Q: How does an antibody grip a mostly helical surface where hydrophobic side chains lie among acidic and basic ones? The target is a luciferase domain-containing protein from the Terrabacteria group.

Target sequence: MPPLEDAWKARRKARRRARMNRELLESLEGEVLGWPGVVGERGDGITVYRYGRRQIGHVHHDGVADLPFPREVHERLVSEGRAEPHRGGFRGVVSYRLRSPEDVPGAVALFRMGYERARAAAERRAAGQG

Starting antibody Fv: VH: QVQLQESGPGLVKPSETLSLTCTVSGFPVSIGNWHWVRQAPGKGLEWLGVIISTGKTNYNTPFTSRLTISVDTSKNQFSLKLSSVTAADTAVYYCARYGGFVIDHWGQGTLVTVSS VL: EIVLTQSPDFQSVTPKEKVTITCRASQSVSFLLHWYQQKPDQSPKLLIKHANELESGIPSRFSGSGSGTDFTLTINSLEAEDAATYYCQQDFGLPWTFGQGTKLEIK

Predicted starting complex, target first:
């Protein structure tokens, strides 16, 4: 059992990390919700972003974003160092950790990639119905 | 804050190995994605390759047999080795960081001349 | 390999004029197209990222537009310090490639 002073310091450090995570996720959300047609939905410990009925991705409140992509896109993103494999090994999802403000632009770009793909698919459907 | 500086010999003999090091400050080399790009005198920019945080590399096709990119985390550096050089490998060599889905930092560049 | 073709190769320009440089990709690169400025004996400097996002610290006279295969860099009121070579670059697909460059000179 650690001394009370060490436990107290560990709690303060954990609260600072949680505050940092929240600020990073708010910065990411500010960009993503600015895109036409995107909505955010709060869940228990996560926020999901969608375009229409398609999930663009979601963020865990501990600072990890998970985004679905086709396998070929997943493999490219991971091999090029743009995202990480999903921790549970699901090959249809990439992960991206936000550790500091420098990581926010990369997360935004990753969500934009998903958004542009979803929008292009919707535009093709509308044209095919014409 | 993030700064990159190339170092290495400016003159290399034909058929030998060109070896350069990029020293990174203000960011841990172990968690970044690190690129080499070159520019022959009077010519455009040519992407050579990348090493990502897992140690995996991707090289431009003409260089796959001659190029090695590696990382030294203890010195916060990454390196380029290009074997069997010819005069066509004379260029300014840049190290660069990839972040935010773009190359966002460049080194100052170092000229390497391949000559007898 | 995705080839990026810039136009023009060279342009001699007068200060205060509007300058337009184009970049055409041989296949779609979505929004993953960036613009760099390079002055003599200097490293490239990022101007525009992701087709149209102005990099921090870059003057607002620079702007970017386009998506897919056709992209444009615009300098709305050219200044003497803008004399440089400009490159587009894609990171949509490996190998990552650059355009051949557009050199701007001041008259």
């Amino acid at each position: 059992m650690p001394p009370l002073e060490d436990a107290w310091k560990a709690r303060r450090k954990a609260r600072r990390r949680a505050r940092m995570n929240r600020e990073l996720l708010e910065s990411l959300e500010g960009e993503v919700l600015g895109w036409p047609g995107v909505v955010g939905e709060r869940g228990d410990g996560i926020t999901v972003y969608r375009y229409g009925r398609r999930q663009i991705g979601h963020v865990h409140h501990d600072g990890v974003a998970d985004l679905p992509f086709p396998r070929e896109v997943h493999e490219r993103l991971v091999s090029e160092g743009r995202a990480e494999p999903h921790r549970g090994g699901f090959r249809g999802v990439v992960s991206y950790r936000l550790r500091s403000p420098e990581d926010v632009p990369g997360a935004v770009a990753l969500f934009r990639m998903g958004y542009e793909r979803a929008r292009a698919a919707a535009e093709r459907r509308a044209a095919g119905q014409g | 804050q993030v700064q990159l500086q190339e170092s290495g010999p400016g003159l290399v003999k034909p058929s030998e190995t060109l070896s350069l090091t990029c020293t990174v400050s203000g960011f841990p080399v172990s968690i970044g994605n690190w690129h080499w790009v070159r520019q022959a005198p009077g010519k455009g920019l040519e992407w050579l390759g990348v090493i990502i945080s897992t140690g995996k590399t991707n090289y431009n096709t003409p260089f796959t047999s001659r190029l090695t990119i590696s990382v030294d985390t203890s010195k916060n550096q990454f390196s380029l080795k290009l074997s069997s050089v010819t005069a066509a490998d004379t260029a300014v060599y840049y190290c660069a960081r990839y972040g935010g889905f773009v190359i966002d930092h460049w080194g100052q560049g170092t000229l390497v001349t391949v000559s007898s | 390999e995705i080839v990026l073709t810039q136009s023009p190769d060279f342009q001699s320009v007068t200060p205060k004029e509007k300058v337009t440089i184009t970049c055409r990709a041989s296949q779609s690169v979505s929004f993953l197209l960036h613009w760099y400025q390079q002055k003599p004996d200097q490293s490239p400097k990022l101007l525009i990222k992701h087709a149209n996002e102005l990099e921090s610290g870059i003057p607002s006279r620079f702007s970017g537009s386009g998506s897919g295969t056709d992209f444009t860099l615009t300098i709305n009121s050219l200044e003497a310090e803008d004399a440089a070579t400009y490159y587009c670059q894609q990171d949509f697909g490996l190998p990552w490639t650059f355009g051949q460059g557009t050199k701007l000179e001041i008259k």

A: It has to cover the nonpolar patches while giving nearby charges and exposed backbone a partner or access to water. The structures and binding effects described here are all computed predictions rather than measurements. Numbering is sequential along each chain, and antibody residues are marked heavy or light.

Q: What does heavy N33Q do?

A: It is predicted to bind far worse. Heavy N33, in CDR-H1, rests against target loop residue G81 and hydrogen-bonds to its backbone. Glutamine offers the same amide one carbon farther out, yet the mutant has no reliable placement on the target, suggesting that reach matters here.

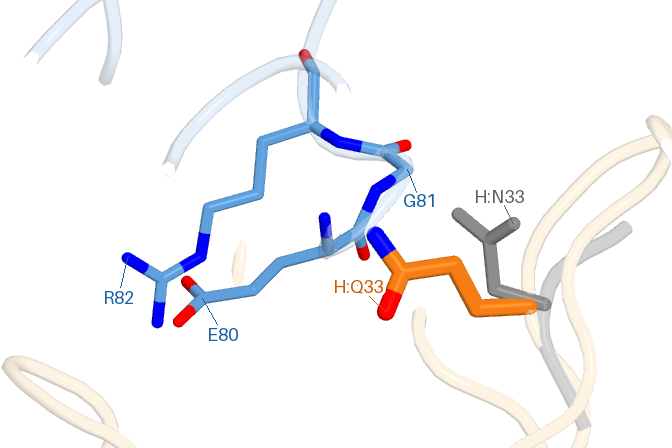
Heavy N33Q is overlaid on the earlier pose near target E80, G81 and R82, with the old side chain gray, the new one orange and target residues blue. Throughout, dashed lines are the polar contacts of just the one model drawn; some don't hold up in repeat predictions, and the text doesn't count them.

Q: What about light W96Y?

A: This change is expected to help, and it enters the working design. In CDR-L3, tryptophan lies against target E80 and R82, whereas tyrosine hydrogen-bonds to both. A ring tipped with a hydroxyl probably suits these charged neighbors better than a broad, mostly nonpolar face.

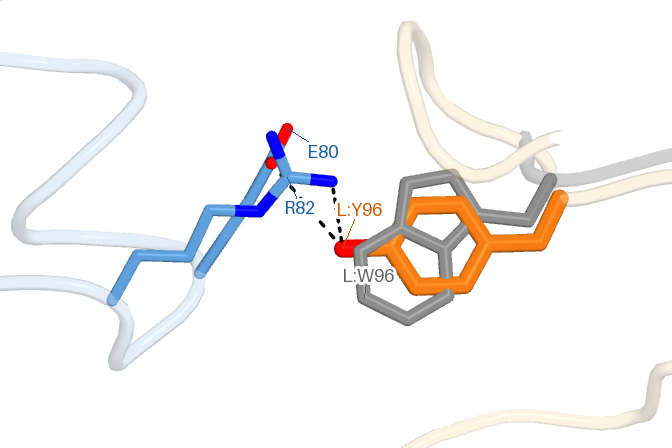
Light W96Y is shown beside target E80 and R82.

Q: How does light H50L fare?

A: It scores far below the working design. Light H50, in CDR-L2, only grazes target P105 and A109, but with leucine the binding arrangement becomes uncertain. Such faint contacts do not explain so large a loss.

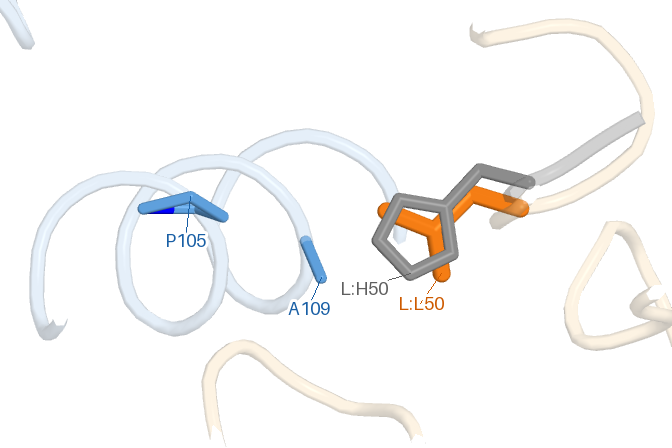
Light H50L is shown with target P105 and A109.

Q: And heavy G100S, in CDR-H3?

A: Serine is expected to hurt greatly. The glycine just brushes P105 and G106 on a target helix, and the mutant yields no dependable complex. There may be too little room for a side chain, or the loop may need a backbone shape that glycine adopts most easily.

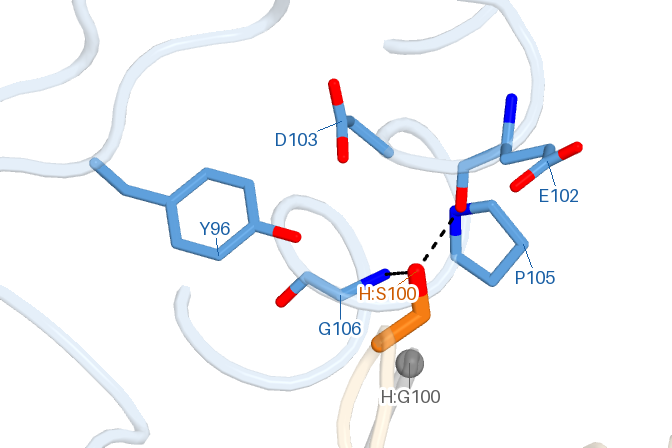
Heavy G100S appears with target Y96, E102, D103, P105 and G106.

Q: What happens next door with heavy F101V?

A: Predicted binding is far worse. Heavy F101 nestles against target L77, R82, A109 and L110, a largely hydrophobic patch. With valine, no convincing fit emerges. Although also nonpolar, it is short and branched, and probably cannot span the surface that the ring covers.

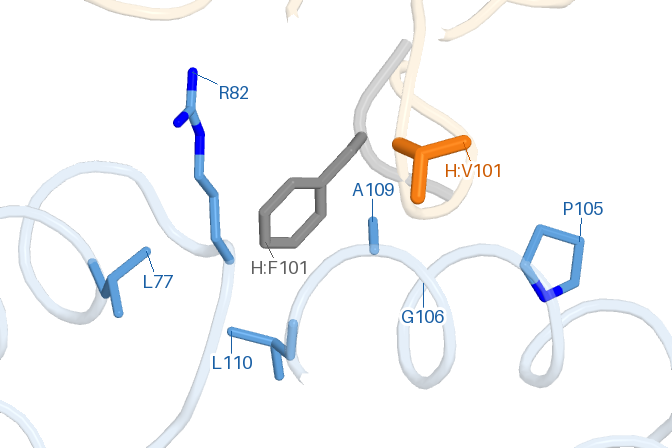
Heavy F101V is overlaid on the earlier pose among target L77, R82, P105, G106, A109 and L110.

Q: How does heavy G100H compare?

A: It scores far below the working design. Glycine's close approach to target P105 and G106 gives way to an uncertain placement of the antibody. An imidazole ring would plausibly crowd the helix or distort the loop.

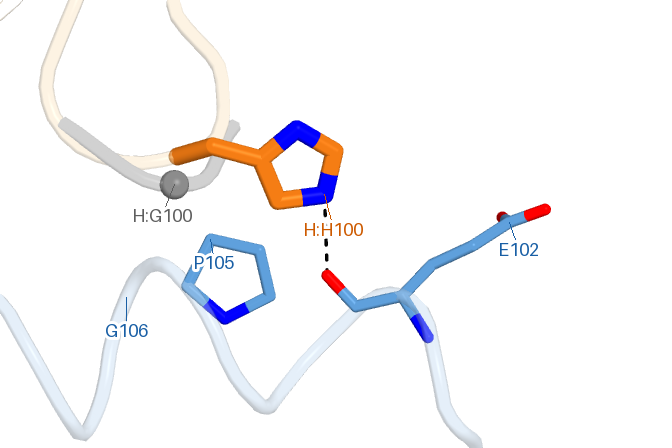
Heavy G100H is drawn with target E102, P105 and G106.

Q: And heavy G100N?

A: This mutant is also predicted to bind far worse, with no trustworthy arrangement to replace glycine's near target P105 and G106. Asparagine can adopt some of glycine's unusual backbone angles, so the result hints that space is part of the problem.

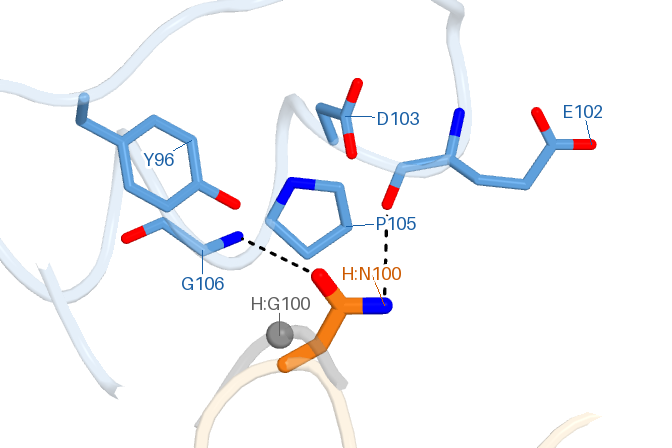
Heavy G100N is shown near target Y96, E102, D103, P105 and G106.

Q: What do heavy N58S/Y98L do together?

A: The pair is expected to hurt badly. Heavy N58, in CDR-H2, hydrogen-bonds to the backbone of target S79, and heavy Y98, in CDR-H3, to target R82. The mutant cannot be placed reliably. Serine may fall short and leucine has no hydroxyl, but neither change can be blamed individually.

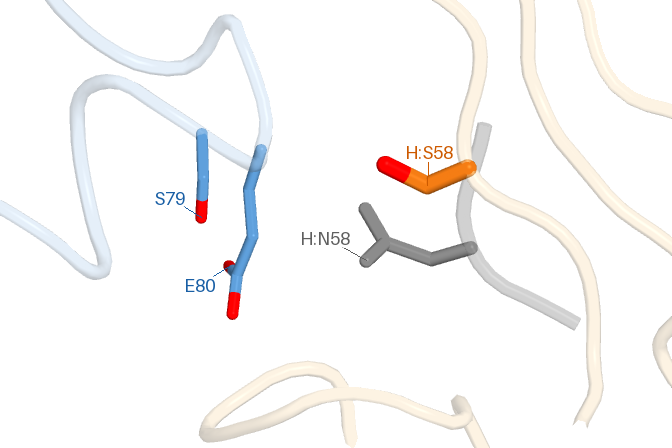
Heavy N58S is shown beside target S79 and E80.

Q: What does light Y96R do?

A: It scores about level with the working design, so tyrosine stays. Arginine trades the hydrogen bonds to target E80 and R82 for a salt bridge with E80, while bringing its positive charge close to R82. The attraction and repulsion may roughly cancel.

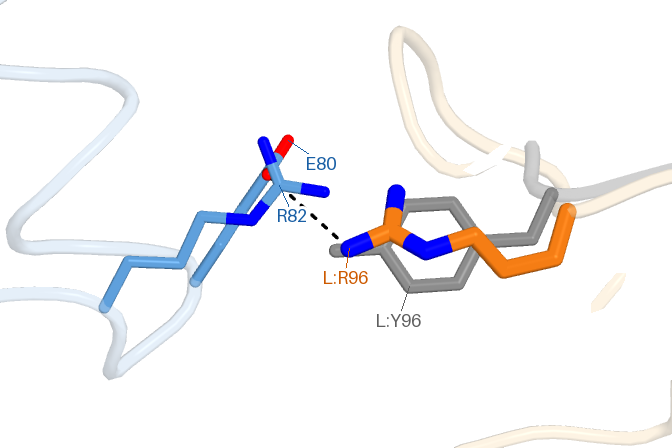
Light Y96R appears with target E80 and R82.

Q: What about light S30L, in CDR-L1?

A: It is predicted to bind worse. Serine skims target E116, while leucine skims target M113 instead, and elsewhere heavy F101 loses its contact with target L77. The larger side chain may shift the antibody while gaining little packing of its own.

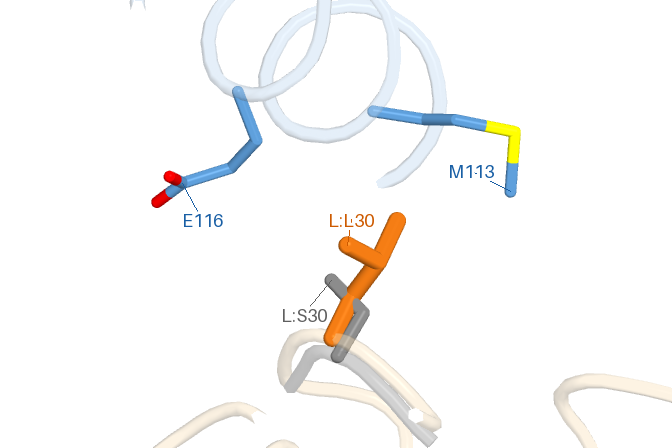
Light S30L is drawn near target M113 and E116.

Q: How does heavy N33H/light F31E fare?

A: It scores far below the working design. Before the changes, heavy N33 bonds to the target G81 backbone, and light F31 lies along target A109, R112, M113 and E116. Afterward, the complex is poorly defined. Histidine may spoil the bond's geometry, while glutamate gives up aromatic packing and may repel target E116. Their shares cannot be separated.

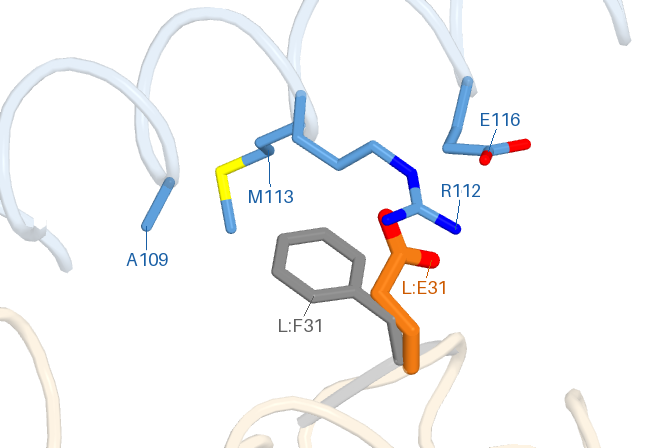
Light F31E is overlaid on the earlier pose beside target A109, R112, M113 and E116.

Q: And heavy N58H/light Y96H?

A: This mutant is predicted to bind better and becomes the working design. Heavy H58 keeps the hydrogen bond to the target S79 backbone. Light H96 loses tyrosine's bonds to target E80 and R82 and only grazes R82. These contacts do not explain the gain, and the credit belongs to the pair.

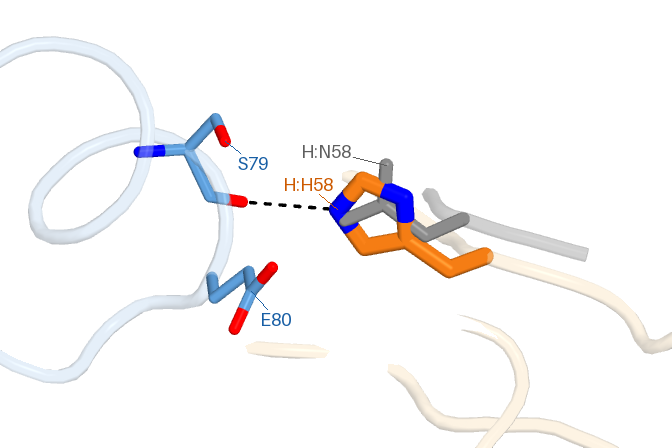
Heavy N58H is shown with target S79 and E80.

Q: What does heavy G100R do in this background?

A: It is expected to hurt severely. Glycine lightly meets target P105, G106 and A109, whereas arginine presses against P105. Light F31 gains contact with target A109, and light D91 gains packing and a salt bridge with target R82, but heavy F27 loses contact with target E102. The interface seems to rearrange around the bulk, at a cost that the new contacts do not repay.

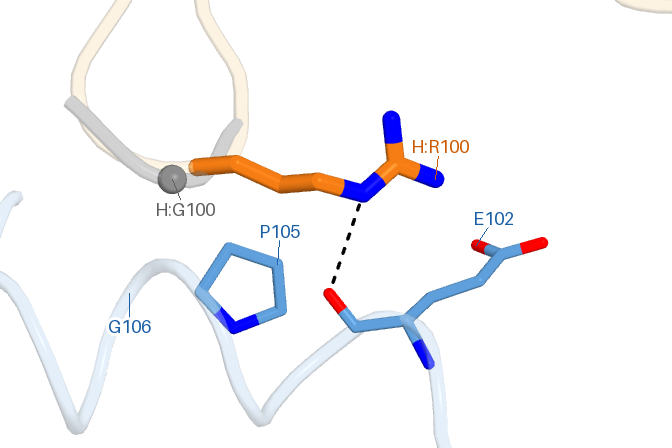
Heavy G100R appears beside target E102, P105 and G106.

Q: And heavy G100H on the same working design?

A: Once again, predicted binding is far worse. Glycine sits just against target P105, G106 and A109, while histidine leaves the antibody without a credible placement. The changes at heavy 58 and light 96 do not appear to make this position more tolerant.

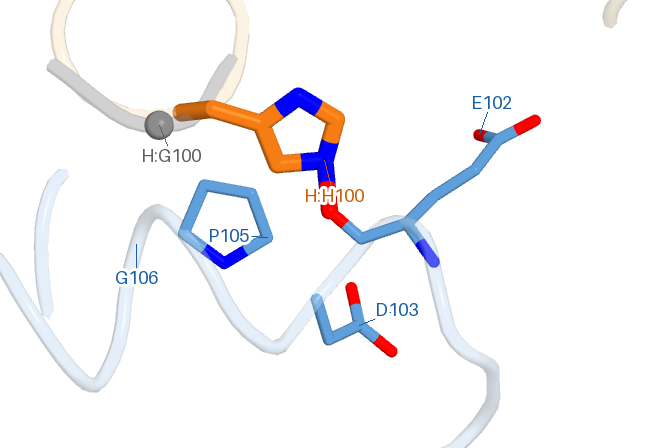
Heavy G100H is shown with target E102, D103, P105 and G106.

Q: What about heavy I31R, in CDR-H1?

A: It scores above the working design and is kept. Isoleucine has no lasting contact with the target, whereas arginine reaches target D103 and forms a salt bridge. It also approaches the positive target R99, but the attraction apparently outweighs that, perhaps because no existing contact is given up at this position.

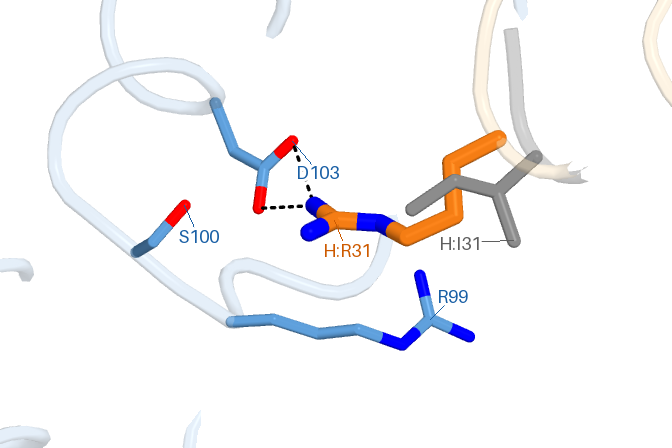
Heavy I31R is drawn with target R99, S100 and D103.

Q: Which design is best overall?

A: The one carrying heavy I31R/N58H and light W96H, which is predicted to bind far better than the start and has a confidently modelled interface.

Its sequence: VH: QVQLQESGPGLVKPSETLSLTCTVSGFPVSRGNWHWVRQAPGKGLEWLGVIISTGKTHYNTPFTSRLTISVDTSKNQFSLKLSSVTAADTAVYYCARYGGFVIDHWGQGTLVTVSS VL: EIVLTQSPDFQSVTPKEKVTITCRASQSVSFLLHWYQQKPDQSPKLLIKHANELESGIPSRFSGSGSGTDFTLTINSLEAEDAATYYCQQDFGLPHTFGQGTKLEIK

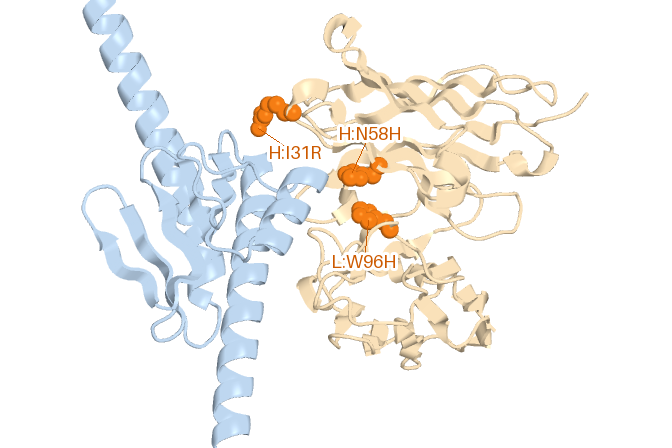
The whole complex shows the target in pale blue and the antibody in pale orange, with side chains that differ from the start as orange spheres.

Q: What does this target want from a binder?

A: The predictions favor aromatic rings on the helices, with heavy F101 against target L77, A109 and L110, and light F31 along target R112, M113 and E116. Around target S79 to R82, they favor well-placed hydrogen bonds from heavy N33, H58 and Y98 and the light D91 backbone, supported by packing from heavy I52, heavy K56 and light L94. Complementary charges complete the interface, pairing heavy R31 with target D103 and light E53 with target R112. At light 96, tyrosine is preferred to tryptophan, arginine adds nothing over tyrosine, and histidine is supported only alongside heavy H58.

The predictions argue against lengthening heavy N33, shrinking heavy F101, or putting leucine at light 30 or 50. They also favor keeping glycine at heavy 100, where contact with the target is slight but every replacement tried is expected to hurt greatly.